Engineer: The target is a HesB/YadR/YfhF family protein from Bacillaceae, and the binder is an antibody Fv.

Target: MTISIDQNAYKWFEKEFEIPKPFFIRLYPQYAGFGDKNKGYSLAFSLETPTIAAQQQEIDGITFYVESNDTWFFDETDVEIKYSDAVQEIIAAYKEHH

Starting design: VH: EVQLVQSGAEVKKPGESLKISCRGSGYSYSFNVVGWVRQMPGKGLEWMGIILRFNSFTRYSPSFQGQVTISADKSINTAYLQWSSLKASDTAMYYCARFVFLMTGSSHLIDYWGQGTLVTVSS VL: DIQMTQSPSSLSASVGDRVTITCRASQSIRKYLNWYQQKPGKTPKLLIYAVSNLESGVPSRFSGSGSGTDFTLTISSLQPEDFATYYCQQHKGILRLSFGQGTKVEIK

Computed backbone of the complex, before any changes:
Amino acid sequence: MTISIDQNAYKWFEKEFEIPKPFFIRLYPQYAGFGDKNKGYSLAFSLETPTIAAQQQEIDGITFYVESNDTWFFDETDVEIKYSDAVQEIIAAYKEHH
Amino acid sequence: EVQLVQSGAEVKKPGESLKISCRGSGYSYSFNVVGWVRQMPGKGLEWMGIILRFNSFTRYSPSFQGQVTISADKSINTAYLQWSSLKASDTAMYYCARFVFLMTGSSHLIDYWGQGTLVTVSS
Amino acid sequence: DIQMTQSPSSLSASVGDRVTITCRASQSIRKYLNWYQQKPGKTPKLLIYAVSNLESGVPSRFSGSGSGTDFTLTISSLQPEDFATYYCQQHKGILRLSFGQGTKVEIK
């Protein structure tokens, strides 16, 4: 699995938080009872430093990462974090490996 | 399960100092983004401020800037709210709150609240 | 500062009534609005997030709508356990929050 953050998504995170760089965005599964990718889980994020990152991407002082213990949520997929102008929201797009 | 456990009720006199605590526990993700909410007797909820535990960055509501200190202990899952000199008008219930950020809907919400700490300040 | 104004401040209703609570923001907050329920002597509880998404375990009689500056919480058929105070909360600037003043729903 890989993660990628498009430039407009990065700008959204930078603008939304307005906190001193550098900082870290952990992407992780959280039980919400209505997730589409894995039953009962949805993607969440948290401001915390990595412990054992399986994947990461740094863009201009912001590091986006997935912890090794969370890779089960992303198995057989790649994740792109995008800003959708249509709904004006951050969205996750999943692509299966083939 | 996630729990936010606050320190017990306090009865204080004007001019005294006070530090109350909020400890996170459970199997949830880290207790990194913590806010405090005041509720005066018979009144609504008032946002006081927030702390990021990983770097101790704080942001206060304008009404509370300079009135309280929000802090955290990086080595344990604990956040604090502190007064250097209490006033009678500080009599209120104080809640700590954990924030969650969901990708779906770009949502920022409070998913867990502490049980509250009642602070009574009277002569 | 984004101020949130709820209307009404209180209301009296009977079980089975349709209840509507409104929340107005002083500037556009798009869909960055949550609703909380607080029963007397209890901690607040998340009800709805992102305007219209029900939190897990929240009955379907609760619904939310709106965008921009005007938002509505609706209880389609009021139940005895719904007598509480309801708060809207905006989060258009992360780490910069505000609550509405609350709407108390009482037994008629």

What does the site look like?

Analyst: It has a hydrophobic center, including Phe17, Leu43, Phe45, Leu47 and Ile90, bordered by the acidic Glu16, Glu18 and Glu48. The binder's CDR-H3 pairs with the strand backbone at Leu43 and Phe45. Binder residues are marked heavy or light and numbered sequentially along each chain; unmarked residues are the target's. All structures and outcomes here are computed, not measured.

Engineer: Trial 1 makes heavy F54I and F57Y in CDR-H2. The first phenylalanine touches Phe23, Leu47 and Thr49, the second Ile19 and Pro20. What happens?

Analyst: Computed binding goes down, so the start remains the working design. The tyrosine keeps its neighbors, but the isoleucine reaches only Thr49. Lost aromatic coverage may be the cost, though neither swap is tested alone.

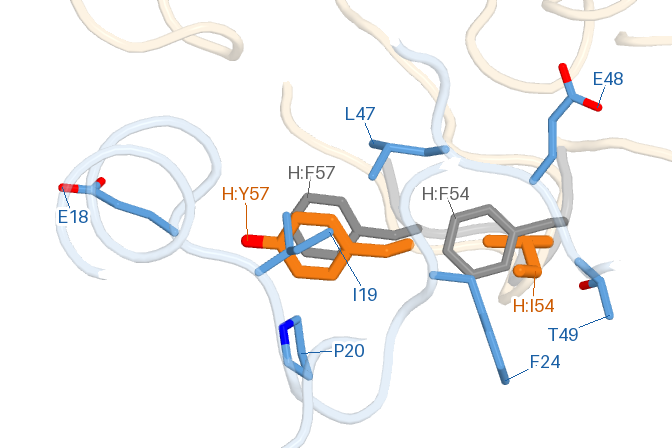
Heavy F54I and F57Y near Ile19, Pro20, Leu47 and Thr49, with old side chains gray, new ones orange and target residues blue. These views use one predicted model apiece and draw its polar contacts as dashes; a bond that most other predictions lack is treated as absent in the text.

Engineer: Trial 2 pairs heavy L52Y with light S56T. The leucine rests on Ile19 and Leu47, and the serine grazes Ala32.

Analyst: It performs about the same in silico and is set aside. The pose shifts, putting the tyrosine on Phe17 and Leu47 and the threonine just against Tyr31. CDR-H3 gains packing while CDR-H2 loses some, which may even out.

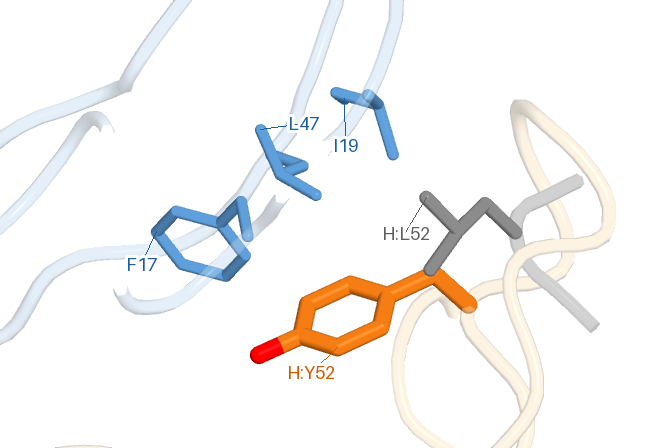
Heavy L52Y beside target Phe17, Ile19 and Leu47.

Engineer: Trial 3 makes heavy N32P and M103I. The asparagine lies against Glu48. The methionine pairs with the Leu43 backbone and sits among Leu43, Phe45, Ile81, Ile90 and Ile91.

Analyst: This is predicted to bind more tightly and becomes the working design. The proline stays on Glu48, and the isoleucine keeps the backbone bond while trading Ile91 for Ala44. Light Lys31 gains a salt bridge to Glu89, though heavy Ser106 loses contacts. Proline may stiffen CDR-H1, and beta-branched isoleucine suits strand pairing, so either could contribute.

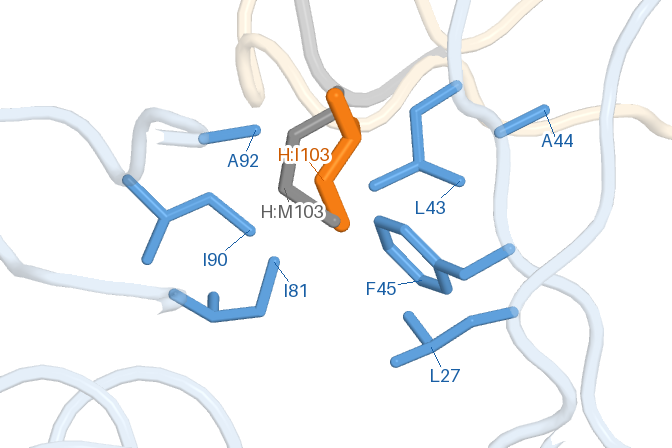
Heavy M103I among target Leu43, Ala44, Phe45, Ile81 and Ile90.

Engineer: Trial 4 is light S56I alone, at the serine that grazes Ala32. Does it matter?

Analyst: Computed binding holds level, so the serine stays. Isoleucine settles against Tyr31 and Ala32, but packing at this edge seems to be worth little.

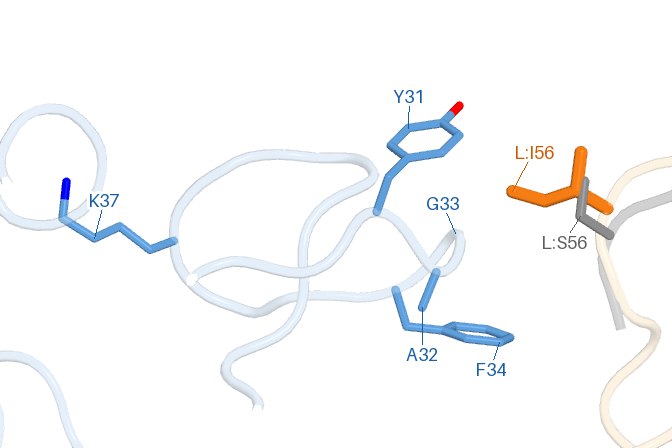
Light S56I near target Tyr31 and Ala32.

Engineer: Trial 5 changes that serine again, light S56D, along with heavy G105L. The glycine only brushes Trp12, Glu89 and Ile90.

Analyst: It is about as likely to bind, by the model, and neither swap is kept. The leucine finds Phe34 and the aspartate skims Tyr31, contacts that may be too peripheral to count.

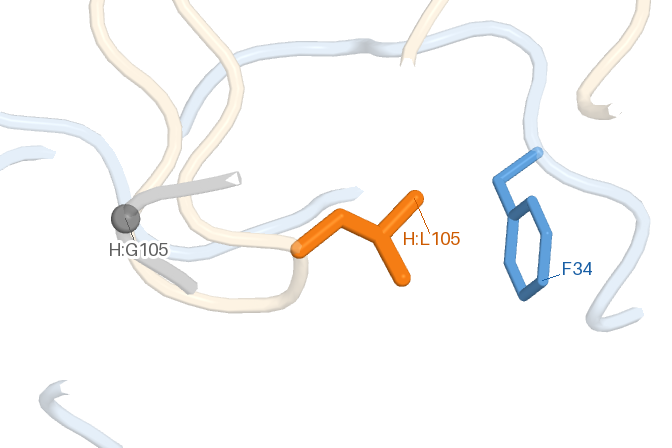
Heavy G105L near target Phe34, with the old binder laid onto the new pose.

Engineer: Trial 6 is light I94S in CDR-L3, where isoleucine contacts Trp12, Glu16 and Phe17.

Analyst: It outperforms the working design in silico and is carried forward. Serine gives up Trp12, stays against Glu16 and Phe17, and adds a hydrogen bond to the Glu16 backbone. A small polar group probably suits this stretch of helix better than hydrophobic bulk.

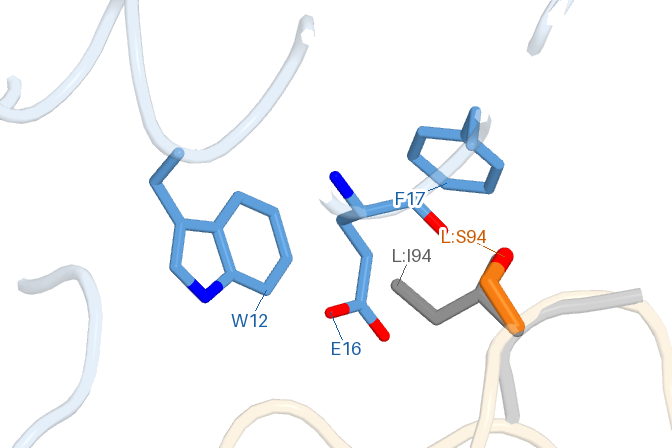
Light I94S with target Trp12, Glu16 and Phe17.

Engineer: Trial 7 combines heavy F54Y and light N53K. The phenylalanine now touches Phe23, Phe24 and Thr49, while the asparagine has no lasting contact.

Analyst: Predicted binding is much the same, so both are dropped. The tyrosine covers Phe24, Leu47, Glu48 and Thr49, the new lysine finds no partner, and light Lys31 loses its bridge to Glu89. One aromatic ring seems able to replace the other.

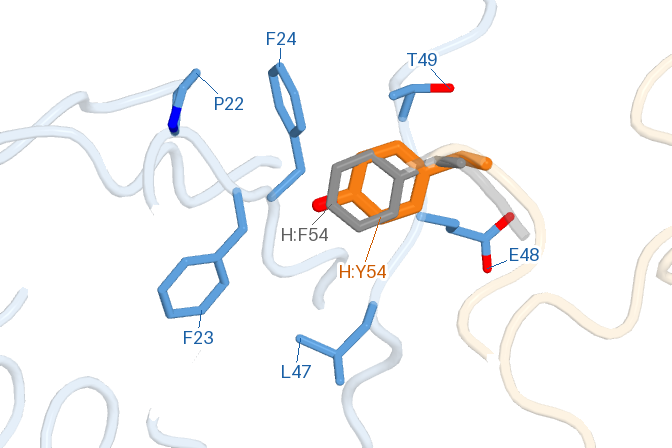
Heavy F54Y near target Phe24, Leu47, Glu48 and Thr49.

Engineer: Trial 8 repeats heavy F54Y with heavy T104E, at a threonine in faint contact with Leu43.

Analyst: Computed binding hardly moves, and the working design stands. The tyrosine holds Phe24 and Thr49, and the glutamate hydrogen-bonds to the Leu43 backbone. The cost of taking a charge out of water may offset that bond.

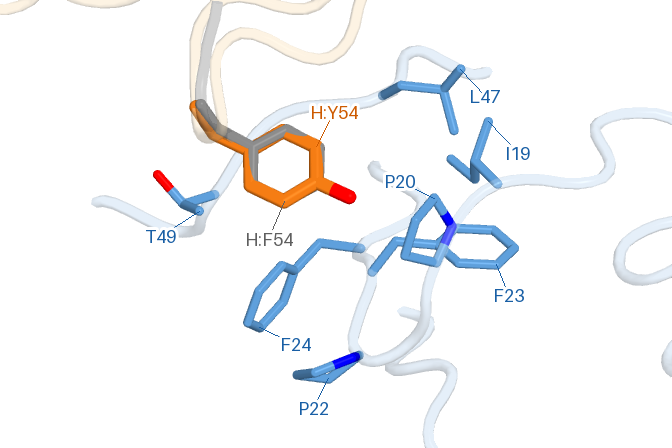
Heavy F54Y beside target Phe23, Phe24 and Thr49.

Engineer: Trial 9 puts heavy F54Y with heavy S106P. That serine leans on Trp12.

Analyst: The pair is predicted to bind more weakly and is discarded. Both new residues touch more of the target, the proline adding Glu89 and Ile90, while light Lys31 loses its bridge. Since the tyrosine and that loss are both tolerated earlier, suspicion falls on proline constraining CDR-H3, which the contacts alone don't show.

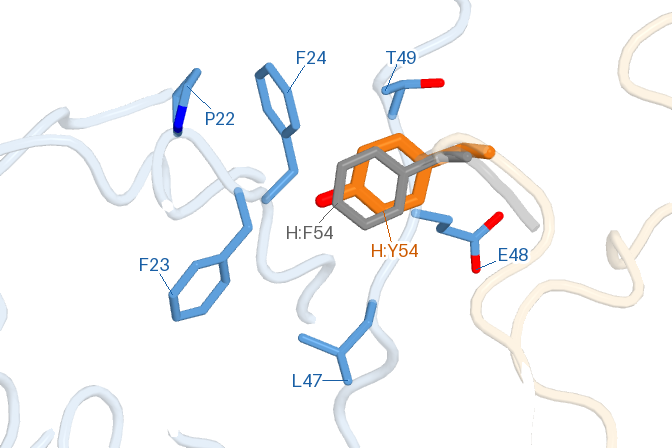
Heavy F54Y with target Phe23, Phe24, Leu47, Glu48 and Thr49.

Engineer: Trial 10 makes light S94R and L95F. The serine bonds to the Glu16 backbone, and both old residues touch Phe17.

Analyst: It is a tie in silico, and neither is adopted. The arginine only lies against Glu16, the phenylalanine keeps Phe17, and light Arg96 loses its salt bridge to Glu18. Heavy Ile103 gains Ala92, but the contacts don't clearly explain why the losses cost so little.

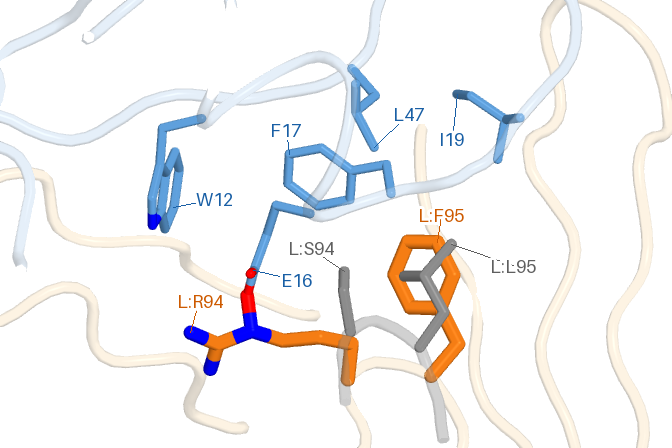
Light S94R and L95F near target Glu16 and Phe17.

Engineer: Trial 11 tries heavy F57Y and light L95R. The phenylalanine covers Ile19 and Pro20, and the leucine covers Phe17.

Analyst: This is less likely to bind, by the model, so the working design is unchanged. The arginine leaves Phe17 for a salt bridge with Glu18, the tyrosine loses Pro20, and heavy Val33 and Leu52 come off Leu47. The charge pair apparently cannot repay the lost hydrophobic packing. Heavy F57Y also features in the first trial's decline, so it may share the blame.

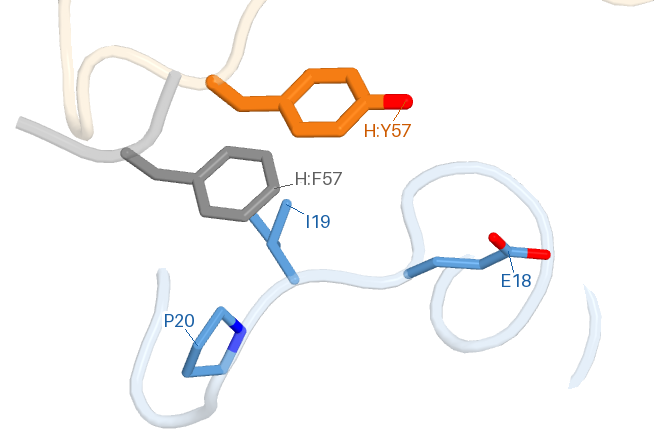
Heavy F57Y beside target Glu18, Ile19 and Pro20.

Engineer: Trial 12 makes heavy D111I and light Y32R. The aspartate has no stable contact, and the tyrosine just reaches Gln88 and Glu89.

Analyst: Computed binding goes up, and both join the working design. The arginine forms salt bridges with Glu16 and Glu89, while the isoleucine stays off the target. CDR-H3 gains contacts with Ser42, Glu89 and Trp12, although light Arg30 loses bonds to the target backbone and light Lys31 its bridge. Linking those acids is the visible explanation, but removing the aspartate's charge could also help.

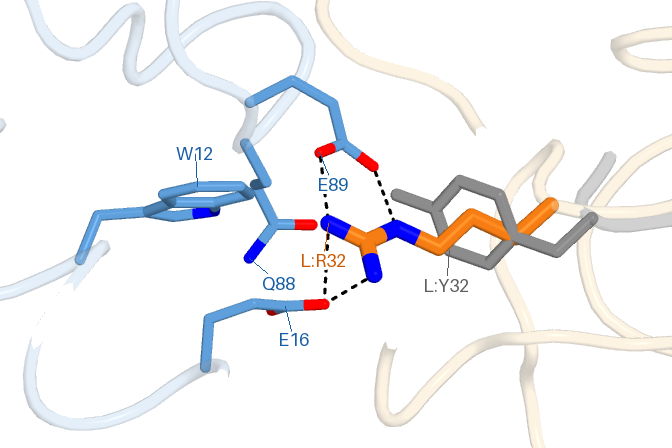
Light Y32R among target Trp12, Glu16, Gln88 and Glu89.

Engineer: Trial 13 is heavy F54Y with light R96N. The ring touches Phe23, Phe24 and Thr49, and the arginine pairs with Glu18.

Analyst: It is predicted to bind about as tightly and isn't retained. The tyrosine exchanges Phe23 for Leu47, and the asparagine loses touch with the target. The Glu18 bridge looks dispensable, perhaps because water competes for it.

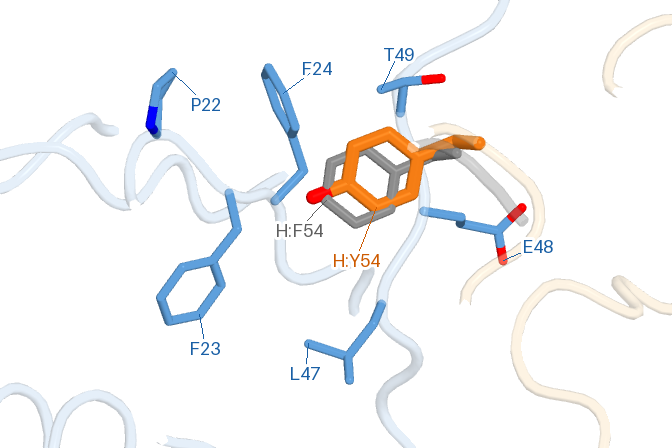
Heavy F54Y near target Phe23, Phe24, Leu47 and Thr49.

Engineer: Trial 14 brings heavy S30F and light G93I. The serine hydrogen-bonds to Glu48, and the glycine skims Glu16.

Analyst: Computed binding stays about level, so both are left out. The phenylalanine rests on Glu48 and the isoleucine on Glu18, while light Ser94 loses its backbone bond to Glu16. Added packing may simply balance lost hydrogen bonds.

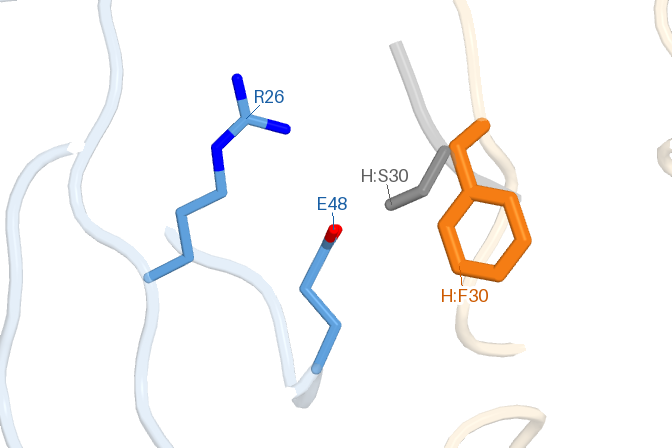
Heavy S30F beside target Arg26 and Glu48.

Engineer: Trial 15 makes heavy Y29R and R59L. The tyrosine has no regular partner, while the arginine bonds to the backbones of Phe17 and Glu18.

Analyst: It matches the working design in silico without replacing it. The new arginine bridges Glu48 and Glu67 and bonds to Thr49 and Thr51, but sits near the like-charged Arg26. The leucine engages nothing, and CDR-L3 loses links to Glu16 and Glu18. Gains and losses plausibly cancel.

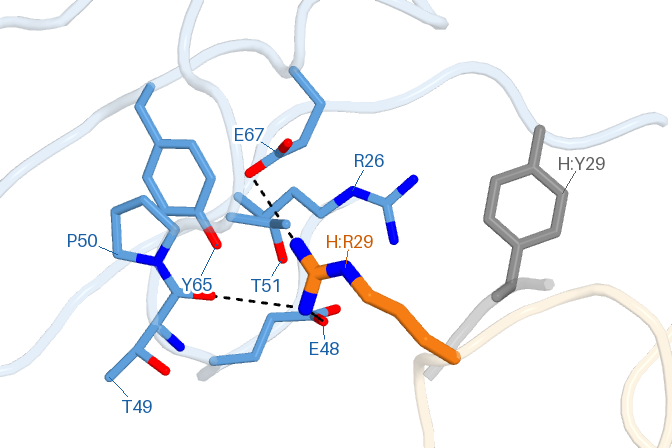
Heavy Y29R among target Arg26, Glu48, Thr49, Thr51 and Glu67.

Engineer: Trial 16 is light L95I, at the leucine on Phe17. How does it compare?

Analyst: It is about equally likely to bind, by the model, and leucine stays. Isoleucine still covers Phe17, which may be enough, even though CDR-H3 sheds contacts with Ser42, Glu89 and Ile90.

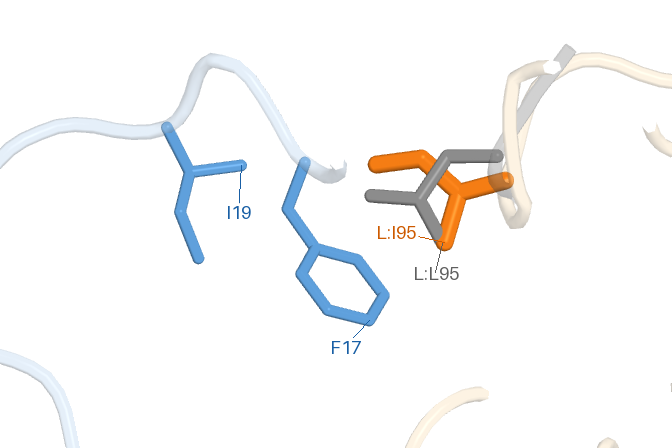
Light L95I near target Phe17 and Ile19.

Engineer: Trial 17 pairs light L95F, at that same leucine, with heavy S30N, at the serine bonded to Glu48.

Analyst: Predicted binding shows no real change, so neither goes forward. Asparagine preserves the Glu48 bond, the phenylalanine spreads over Phe17, Ile19 and Leu47, and heavy Arg59 gains a salt bridge to Glu18. Why these additions bring no benefit is unclear.

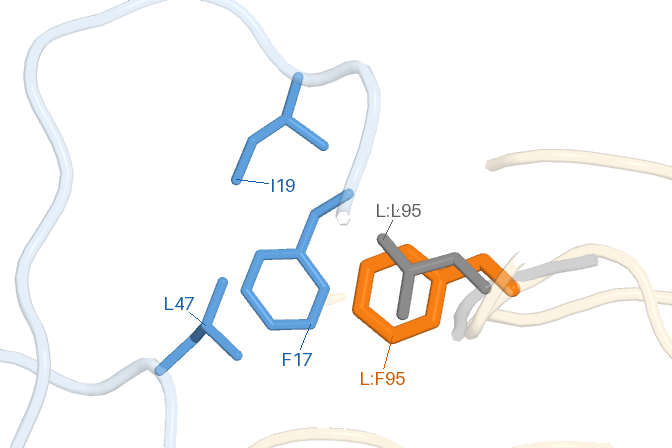
Light L95F with target Phe17, Ile19 and Leu47.

Engineer: Trial 18 makes heavy I103V and light R32H. The isoleucine now sits among Leu43, Phe45, Ile90, Ile91 and Ala92, and the arginine bridges Glu16 and Glu89.

Analyst: It underperforms in silico and is rejected. Valine keeps the backbone pairing but loses packing against Leu43 and Ile90. Histidine hydrogen-bonds to Glu89 without either salt bridge, and light Arg30 loses its own bridge to Glu89. A less filled pocket and weaker charge pairing could each be responsible.

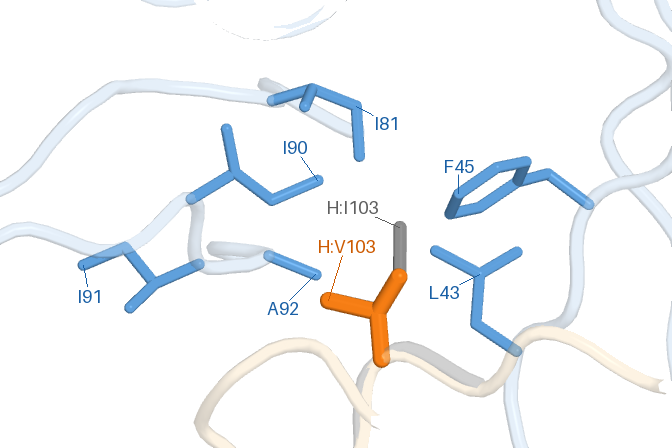
Heavy I103V among target Leu43, Phe45, Ile90, Ile91 and Ala92.

Engineer: Which design comes out best overall?

Analyst: The one from trial 12, carrying heavy N32P, M103I and D111I with light Y32R and I94S. It is far more likely to bind than the start, by the model, and its interface is predicted with confidence.

Final design: VH: EVQLVQSGAEVKKPGESLKISCRGSGYSYSFPVVGWVRQMPGKGLEWMGIILRFNSFTRYSPSFQGQVTISADKSINTAYLQWSSLKASDTAMYYCARFVFLITGSSHLIIYWGQGTLVTVSS VL: DIQMTQSPSSLSASVGDRVTITCRASQSIRKRLNWYQQKPGKTPKLLIYAVSNLESGVPSRFSGSGSGTDFTLTISSLQPEDFATYYCQQHKGSLRLSFGQGTKVEIK

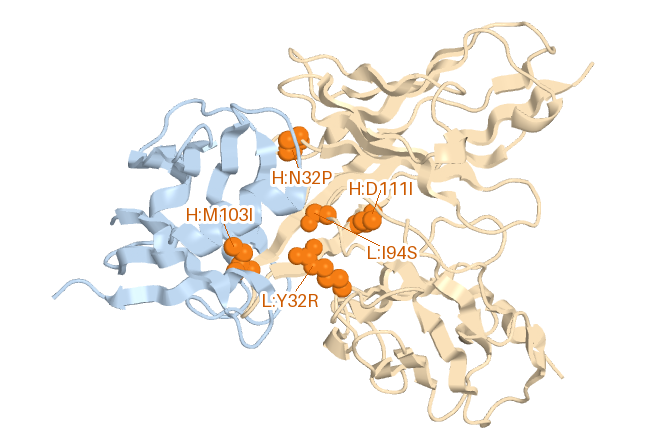
The final complex, with the target pale blue, the binder pale orange and side chains that differ from the start as orange spheres.

Engineer: So what does this target want from a binder?

Analyst: The predictions favor a CDR-H3 that pairs with the strand at Leu43 and Phe45, with heavy Phe101 on Phe17 and Phe45 and an isoleucine-sized hydrophobe at heavy 103. Around it, they favor an aromatic ring at heavy 54, phenylalanine at heavy 57 and a nonpolar side chain at light 95. Along the acidic rim, they favor arginine at light 32 between Glu16 and Glu89 and a small hydrogen-bonding residue at light 94, with proline at heavy 32 fitting against Glu48. Of the retained swaps, only light I94S is tested alone.

The changes to avoid, all inferred from paired swaps, are shrinking heavy 103, removing the ring at heavy 54 or the charge at light 32, and placing tyrosine at heavy 57, proline at heavy 106 or arginine at light 95. Extra contacts at the edges of the site generally leave computed binding where it is.